The target is a peptide deformylase from the Parcubacteria group, a member of the enzyme family that removes the formyl group from the start of newly made bacterial proteins. The sequence used may be only one domain of it.

Target sequence: MKKILQKENSILRKVAQEVPIKEIGSAKIKKIIKEMTEALANEPEGVALAAPQIGYGLRLFIVAKHKLSQEENPLAGGEFLIFINPKILKTSQKKVFLKEGCLSLTGIYKEIWRKEKALIEAYDENGKKFRRGASGLLAEIIQHEVDHLNGILFIDKK

The binder is a nanobody, a single antibody domain that reaches its target mostly through three loops, CDR1, CDR2 and CDR3. Residues in both chains are numbered sequentially.

Starting nanobody: QVQLQESGGGLVQPGGSLRLSCAASGRIYYILAMSWFRQAPGKEREFVATAGRSRGSTFYADSVQGRFTVSRDNAKNTVYLQMNSLKPEDTAVYYCAIKLLGVEGTPPAYWGQGTQVTVSS

The site is a groove-like region with mixed character. Target residues Val47, Leu98, Leu137 and Ile141 offer nonpolar surface, Gln53, His144 and His148 offer polar partners, and Glu45, Glu72, Glu116, Glu140 and Glu145 bring negative charge. Lys67 and Lys99 add positive charge, and the loop around Ser69 and Gln70 exposes backbone.

In the starting model, CDR3 did most of the work. The binder's Leu101 and Val103 met nonpolar target residues, while its Glu104 hydrogen-bonded to target Gln53, His148 and the backbone of Leu103. In CDR1, Arg27 paired with target Glu116 and Tyr29 lay against Leu98 and Leu137. Every structure here was modelled, and every comparison of binding is a prediction from those models, not a measurement.

The first design carried one CDR1 mutation, Leu32→Ile, and performed about the same in silico as the starting nanobody, which remained the running best. Neither Leu32 nor Ile32 held a steady contact with the target. Swapping one nonpolar side chain for another of equal size probably changed little for that reason.

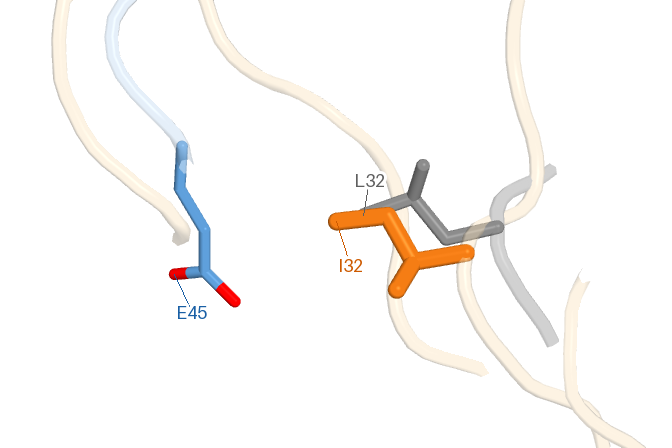
Close-up of Leu32→Ile, with the old side chain in gray, the new one in orange and target residue Glu45 in blue. Dashes in these pictures mark polar contacts in a single prediction; the text goes by what most predictions agree on, which may be fewer bonds.

The second design combined two CDR3 mutations, Leu101→Met and Glu104→Tyr, and underperformed by a wide margin in silico, so the running best stood. Leu101 had sat against target Val47, Lys67 and Leu137, and Glu104 had held its polar network. The model gave no reliable placement for the variant, so its new contacts can't be read. Tyrosine lacks glutamate's charge and is much bulkier, which may have cost that network, but the two mutations were not separated.

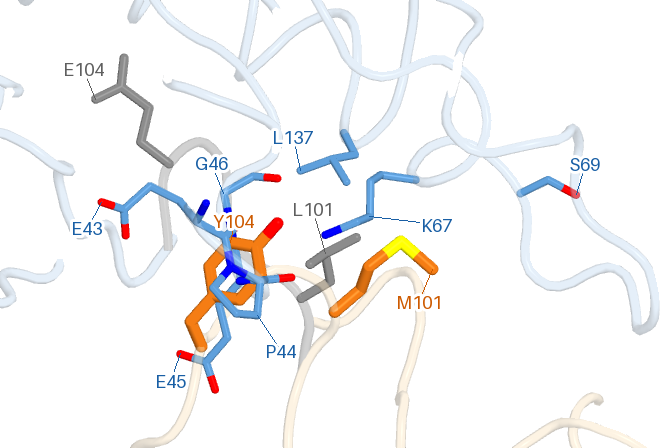
Close-up of Leu101→Met and Glu104→Tyr, laid onto the earlier design's pose, with target residues including Glu45, Lys67 and Leu137.

Next came Glu104→Gln with Gly105→Ala, a pair that neither outperformed nor clearly underperformed the running best in silico, and it was not carried forward. Gln104 still hydrogen-bonded to target Gln53 and the backbone of Leu103, and it gained a hydrogen bond to Glu145, though the one to His148 was gone. Ala105 touched Gly101 and Cys102. Glutamine is close to glutamate in size and still polar, which probably explains why so much of the network survived.

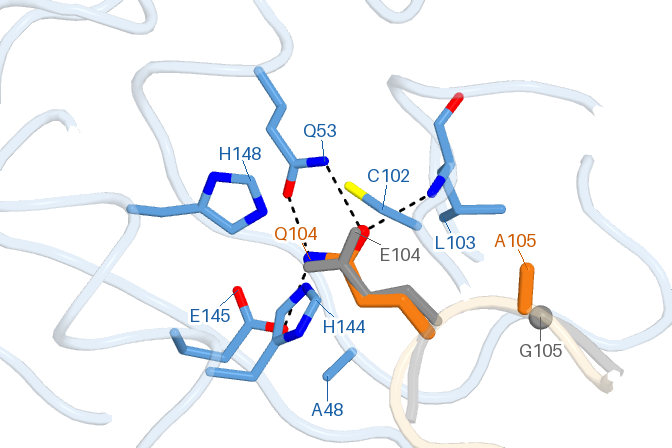
Close-up of Glu104→Gln and Gly105→Ala, with target residues including Gln53, Leu103, His144 and Glu145.

The fourth design changed a single CDR1 residue, Tyr30→Ile, and outperformed the starting nanobody in silico, becoming the running best. Tyr30 had rested only on target Gln70, whereas Ile30 met Leu68, Ser69 and Gln70. Nearby, the binder's Arg53 in CDR2 gained hydrogen bonds to the backbone of Lys67 and Gln70 and lay against Glu72. A compact nonpolar side chain seems to have suited this loop better than a large aromatic one.

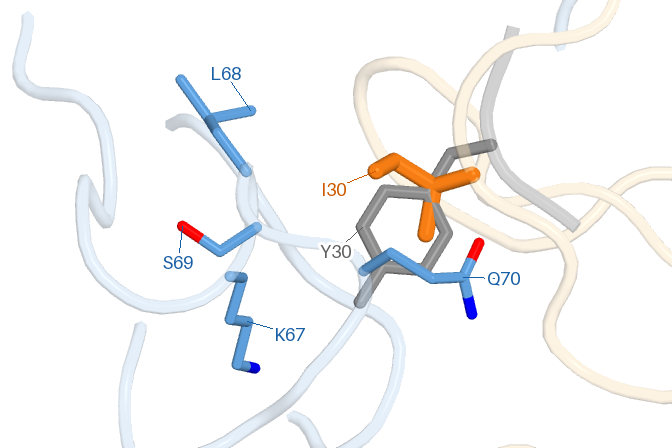
Close-up of Tyr30→Ile, with target residues Lys67, Leu68, Ser69 and Gln70.

With Ile30 retained, Pro107→Tyr in CDR3 was tried, and it underperformed in silico, leaving the running best unchanged. Pro107 had leaned on target Lys99 and Tyr109. Tyr107 kept Tyr109, reached Glu100 and Gly101, and hydrogen-bonded to the backbone of Gly101. Against that, Arg53 lost its hydrogen bond to the Gln70 backbone, and the binder's Tyr110 lost Lys99. The bulkier side chain may have gained locally at the expense of its surroundings.

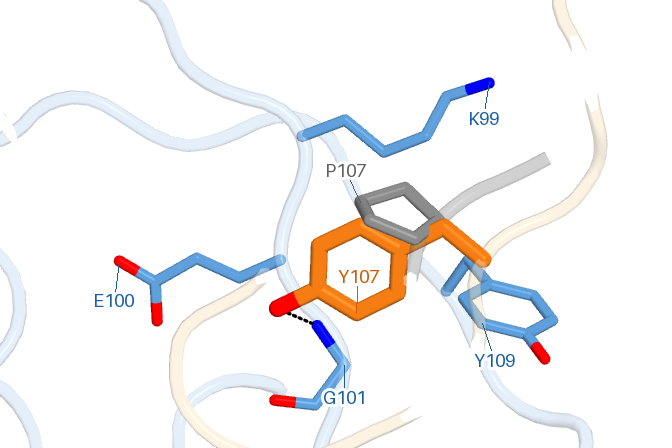
Close-up of Pro107→Tyr, with target residues Lys99, Glu100, Gly101 and Tyr109.

Gly105→Pro, also in CDR3, was tested alone, and it fell far behind the running best in silico and was dropped. Gly105 had made only marginal contact with target Glu45, so little side-chain contact was at stake. The model could not place the variant dependably. Proline is much more rigid than glycine, and a loss of flexibility in the loop is a plausible cause.

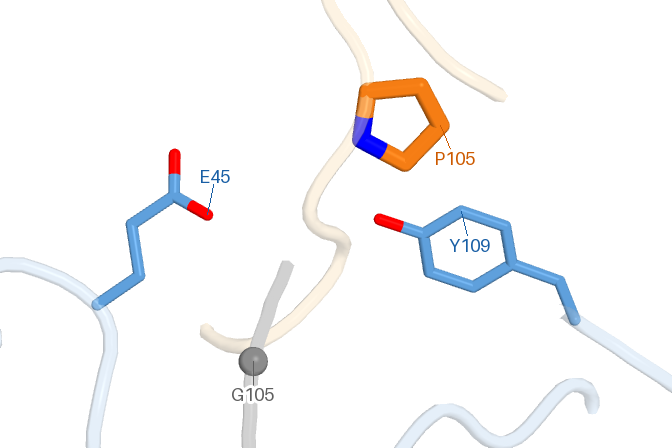
Close-up of Gly105→Pro, laid onto the earlier design's pose, with target residues Glu45 and Tyr109.

The seventh design paired Leu32→Ile with Val103→Pro and outperformed the running best in silico, so both mutations joined Ile30. Ile32 again made no steady contact. Pro103 kept all of valine's neighbours, target Glu100, Glu140, Ile141 and His144, and its backbone now hydrogen-bonded with that of Val47 and Ala48. Proline is nonpolar and rigid, which may have helped hold the loop in place, though this pair alone could not assign the credit.

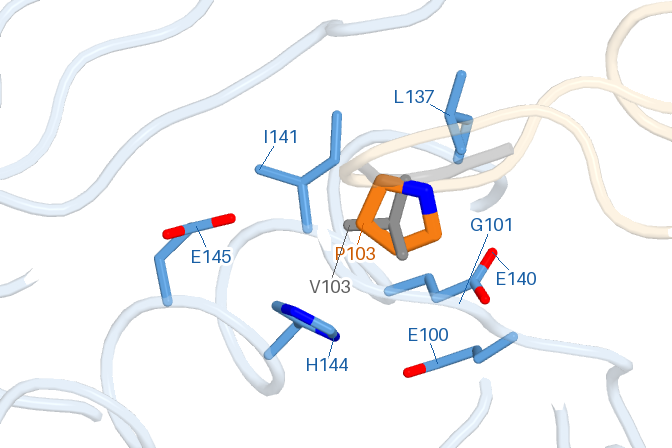
Close-up of Val103→Pro, with target residues including Glu100, Glu140, Ile141 and His144.

Arg53→His in CDR2 and Pro103→Asn in CDR3 then came together, and the design underperformed severely in silico; the running best stayed put. Arg53 had hydrogen-bonded to the backbone of target Lys67, Ser69 and Gln70 and formed a salt bridge with Glu72. No trustworthy pose emerged for the variant. Histidine is shorter and less reliably charged, and asparagine is polar where proline was nonpolar, so either could have contributed.

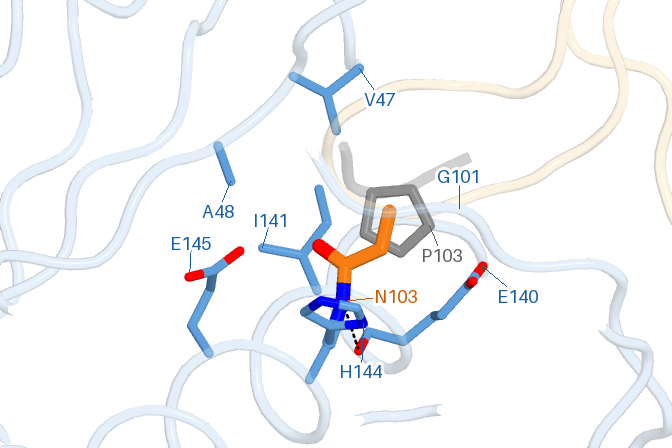
Close-up of Pro103→Asn, with target residues including Val47, Ala48, Ile141 and His144.

The ninth design joined Tyr29→Arg with Pro107→Gly, and it underperformed the running best in silico. Tyr29 had packed against target Leu98, Gly136 and Leu137; Arg29 gave that up for a salt bridge with Glu140. Gly107 kept only a trace of contact with Tyr109, losing Lys99 and Glu100. One new ion pair probably did not repay the lost nonpolar contact, but the share owed to each mutation is unknown.

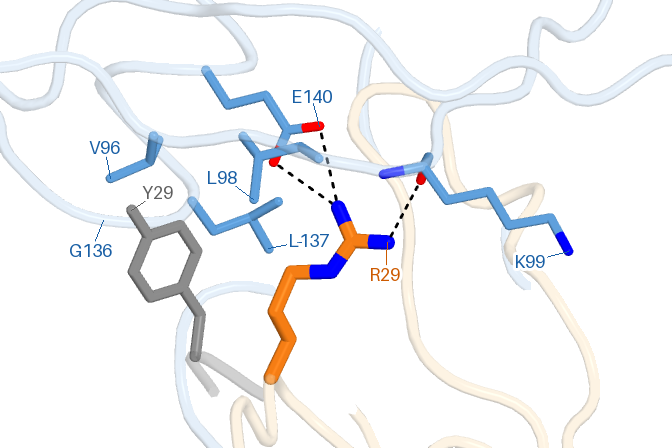
Close-up of Tyr29→Arg, with target residues including Leu98, Leu137 and Glu140.

Pro103→Val restored the original residue at that position while Ile30 and Ile32 stayed, and it underperformed in silico. Proline was therefore kept. Val103 had the same direct contacts as Pro103, including the backbone hydrogen bonds with target Val47 and Ala48, so these do not explain the drop. Tyr29 lost Leu98 and Pro107 lost Glu100, which hints that proline's rigidity helped the wider loop arrangement. This comparison isolated the residue and favored proline.

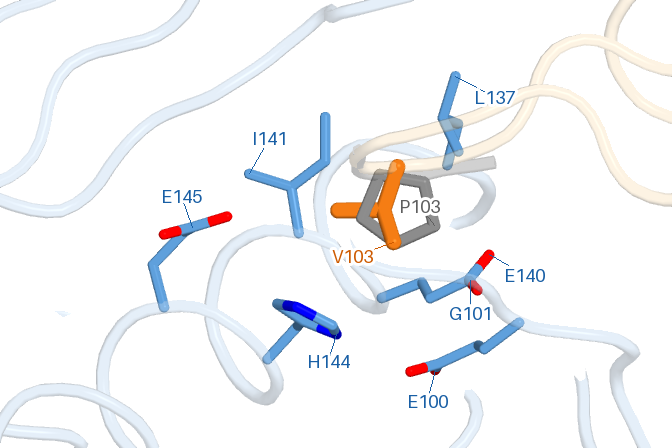
Close-up of Pro103→Val, with target residues including Glu100, Glu140, Ile141 and His144.

Arg53→Met was a lone CDR2 mutation, and in silico it trailed the running best by a large gap. The arginine's backbone hydrogen bonds and its salt bridge with target Glu72 all vanished, and Met53 only grazed Ser69 and Gln70. Methionine is uncharged and cannot replace those polar interactions, which is the likeliest reason for the fall.

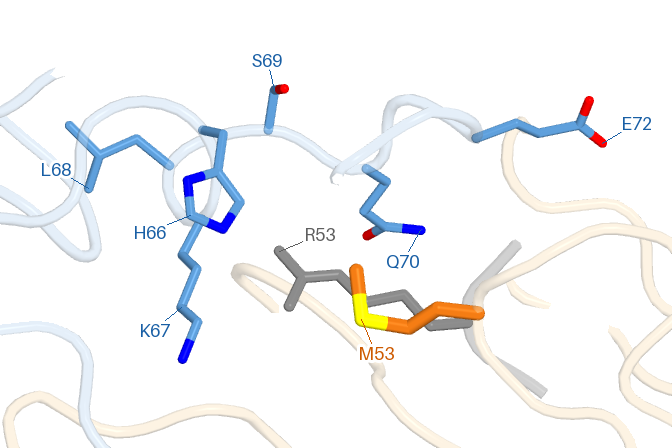
Close-up of Arg53→Met, with target residues including Lys67, Ser69, Gln70 and Glu72.

Two CDR3 mutations followed, Thr106→Ala and Tyr110→Gly, and together they underperformed in silico, so neither was kept. Ala106 still touched target Glu45 but lost a backbone hydrogen bond to it. Gly110, with no side chain, gave up Tyr110's contact with Lys99. Arg53 also lost Glu72 and the Gln70 backbone, while the binder's Lys99 gained a salt bridge with target Glu45. The losses presumably outweighed that gain, but the pair cannot be untangled.

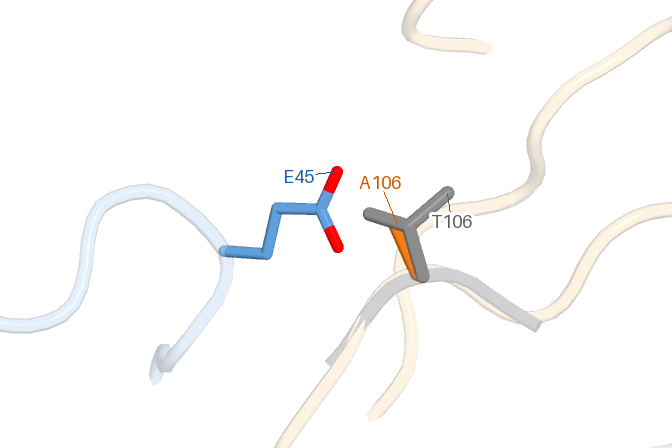
Close-up of Thr106→Ala, with target residue Glu45.

In CDR1, Ile30→Val and Ile31→Gln were made together, and the design underperformed drastically in silico. Ile30 had packed on target Ser69 and Gln70, and the backbone of Ile31 had hydrogen-bonded to Gln70. The variant had no dependable pose. Valine is only slightly smaller than isoleucine, so the exchange of a nonpolar residue for polar glutamine may have mattered more, though that remains untested.

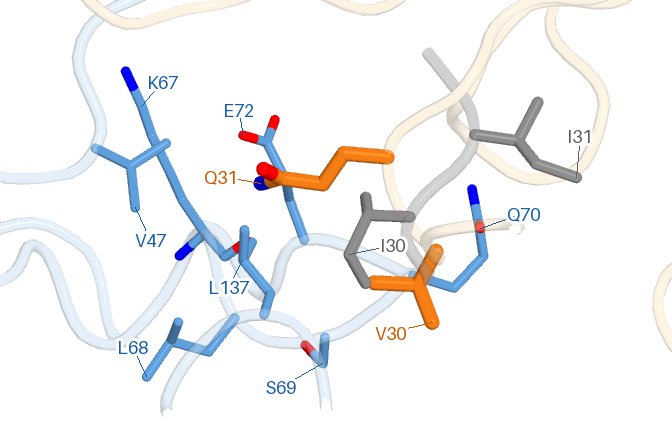
Close-up of Ile30→Val and Ile31→Gln, laid onto the earlier design's pose, with target residues including Leu68, Ser69, Gln70 and Glu72.

The fourteenth design combined Ser57→Arg in CDR2 with Pro107→Leu in CDR3, and it outperformed the running best in silico. Both mutations were carried forward with Ile30, Ile32 and Pro103. Arg57 made no steady contact, and Leu107 kept proline's neighbours, target Lys99, Glu100 and Tyr109. Elsewhere, Arg27 regained Leu98 and Ile32 met Glu45, while Pro103 and Gly105 each lost a backbone hydrogen bond. Leucine's larger nonpolar side chain may have helped, but the contacts do not settle which mutation mattered.

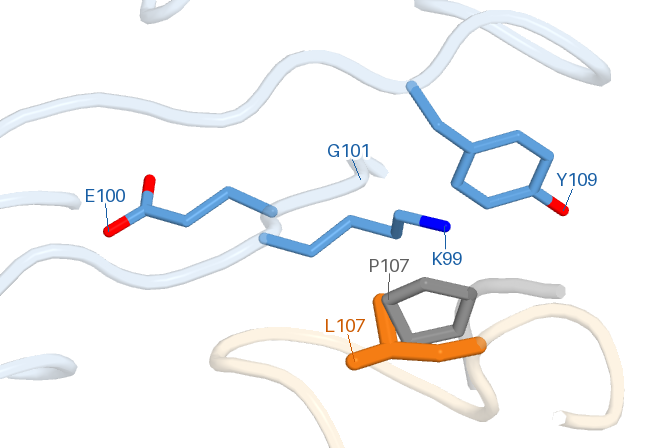
Close-up of Pro107→Leu, with target residues Lys99, Glu100, Gly101 and Tyr109.

The fifteenth design carried Ile30→Pro and Tyr110→Phe, and it underperformed heavily in silico, leaving the running best as it was. Pro30 kept target Ser69 and Leu137 but lost Gln70, and Phe110 still packed on Lys99. Proline's smaller, stiffer side chain may have fitted CDR1 poorly, yet the modest change in contacts does not account for so large a drop.

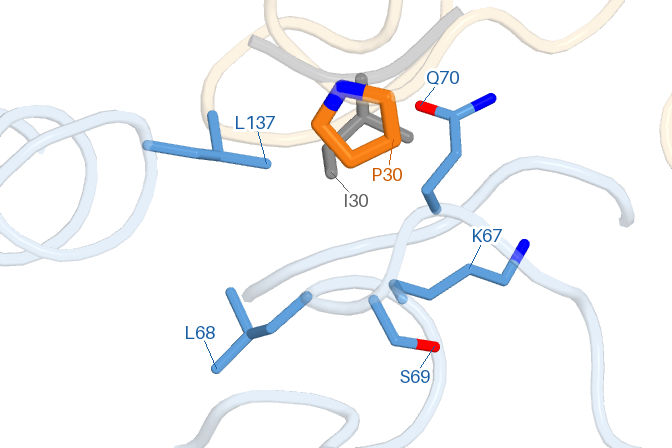
Close-up of Ile30→Pro, with target residues including Leu68, Ser69, Gln70 and Leu137.

The overall best was thus the fourteenth design, with Tyr30→Ile, Leu32→Ile, Ser57→Arg, Val103→Pro and Pro107→Leu. It far outperformed the starting nanobody in silico, and its interface was modelled with confidence.

Final nanobody: QVQLQESGGGLVQPGGSLRLSCAASGRIYIIIAMSWFRQAPGKEREFVATAGRSRGRTFYADSVQGRFTVSRDNAKNTVYLQMNSLKPEDTAVYYCAIKLLGPEGTLPAYWGQGTQVTVSS

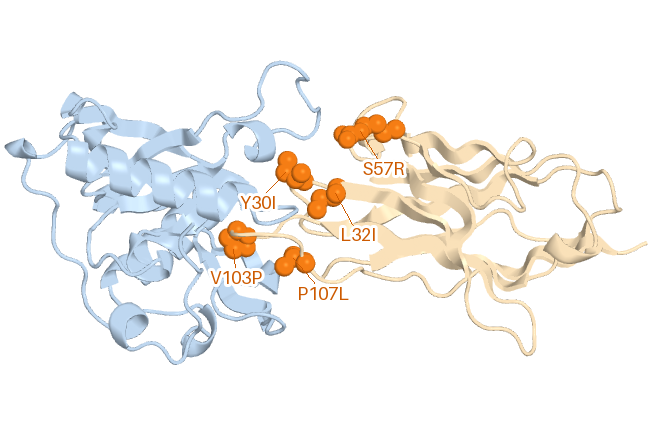
The whole final complex, with the target in pale blue, the binder in pale orange and the side chains that differ from the start as orange spheres.

Overall, the predictions favored a binder that matched this target's mix of nonpolar patches, exposed backbone and charge. The clearest single lesson was at position 53, where a long, positively charged arginine served the backbone of the 66–70 stretch and lay beside Glu72; methionine lost nearly all of this. Position 30 favored isoleucine over tyrosine against Ser69, Gln70 and Leu137. Valine and proline there appeared only in poor pairs, so their own effects stayed uncertain.

In CDR3, position 103 favored rigid, nonpolar proline over valine beside Ile141 and His144, while asparagine was seen only alongside a change at Arg53. Position 104 wanted a polar side chain able to hydrogen-bond with Gln53 and the Leu103 backbone: glutamate served, glutamine in a pair was about equal, and tyrosine in a pair did badly. Position 105 was best left flexible, since proline there was strongly disfavored despite its benefit two residues earlier.

Position 107 suited a moderate nonpolar side chain near Lys99 and Tyr109. Tyrosine alone was worse, glycine was worse in a pair, and leucine's advantage came with Arg57. Keeping Tyr29 against Leu98 and Leu137, Leu101 against Val47 and Leu137, and an aromatic residue at 110 over Lys99 also looked prudent, though the changes at these positions were never tested alone. The main things to avoid were losing the charge at 53, stiffening position 105, and judging a mutation by its new contacts without checking what its neighbours lost.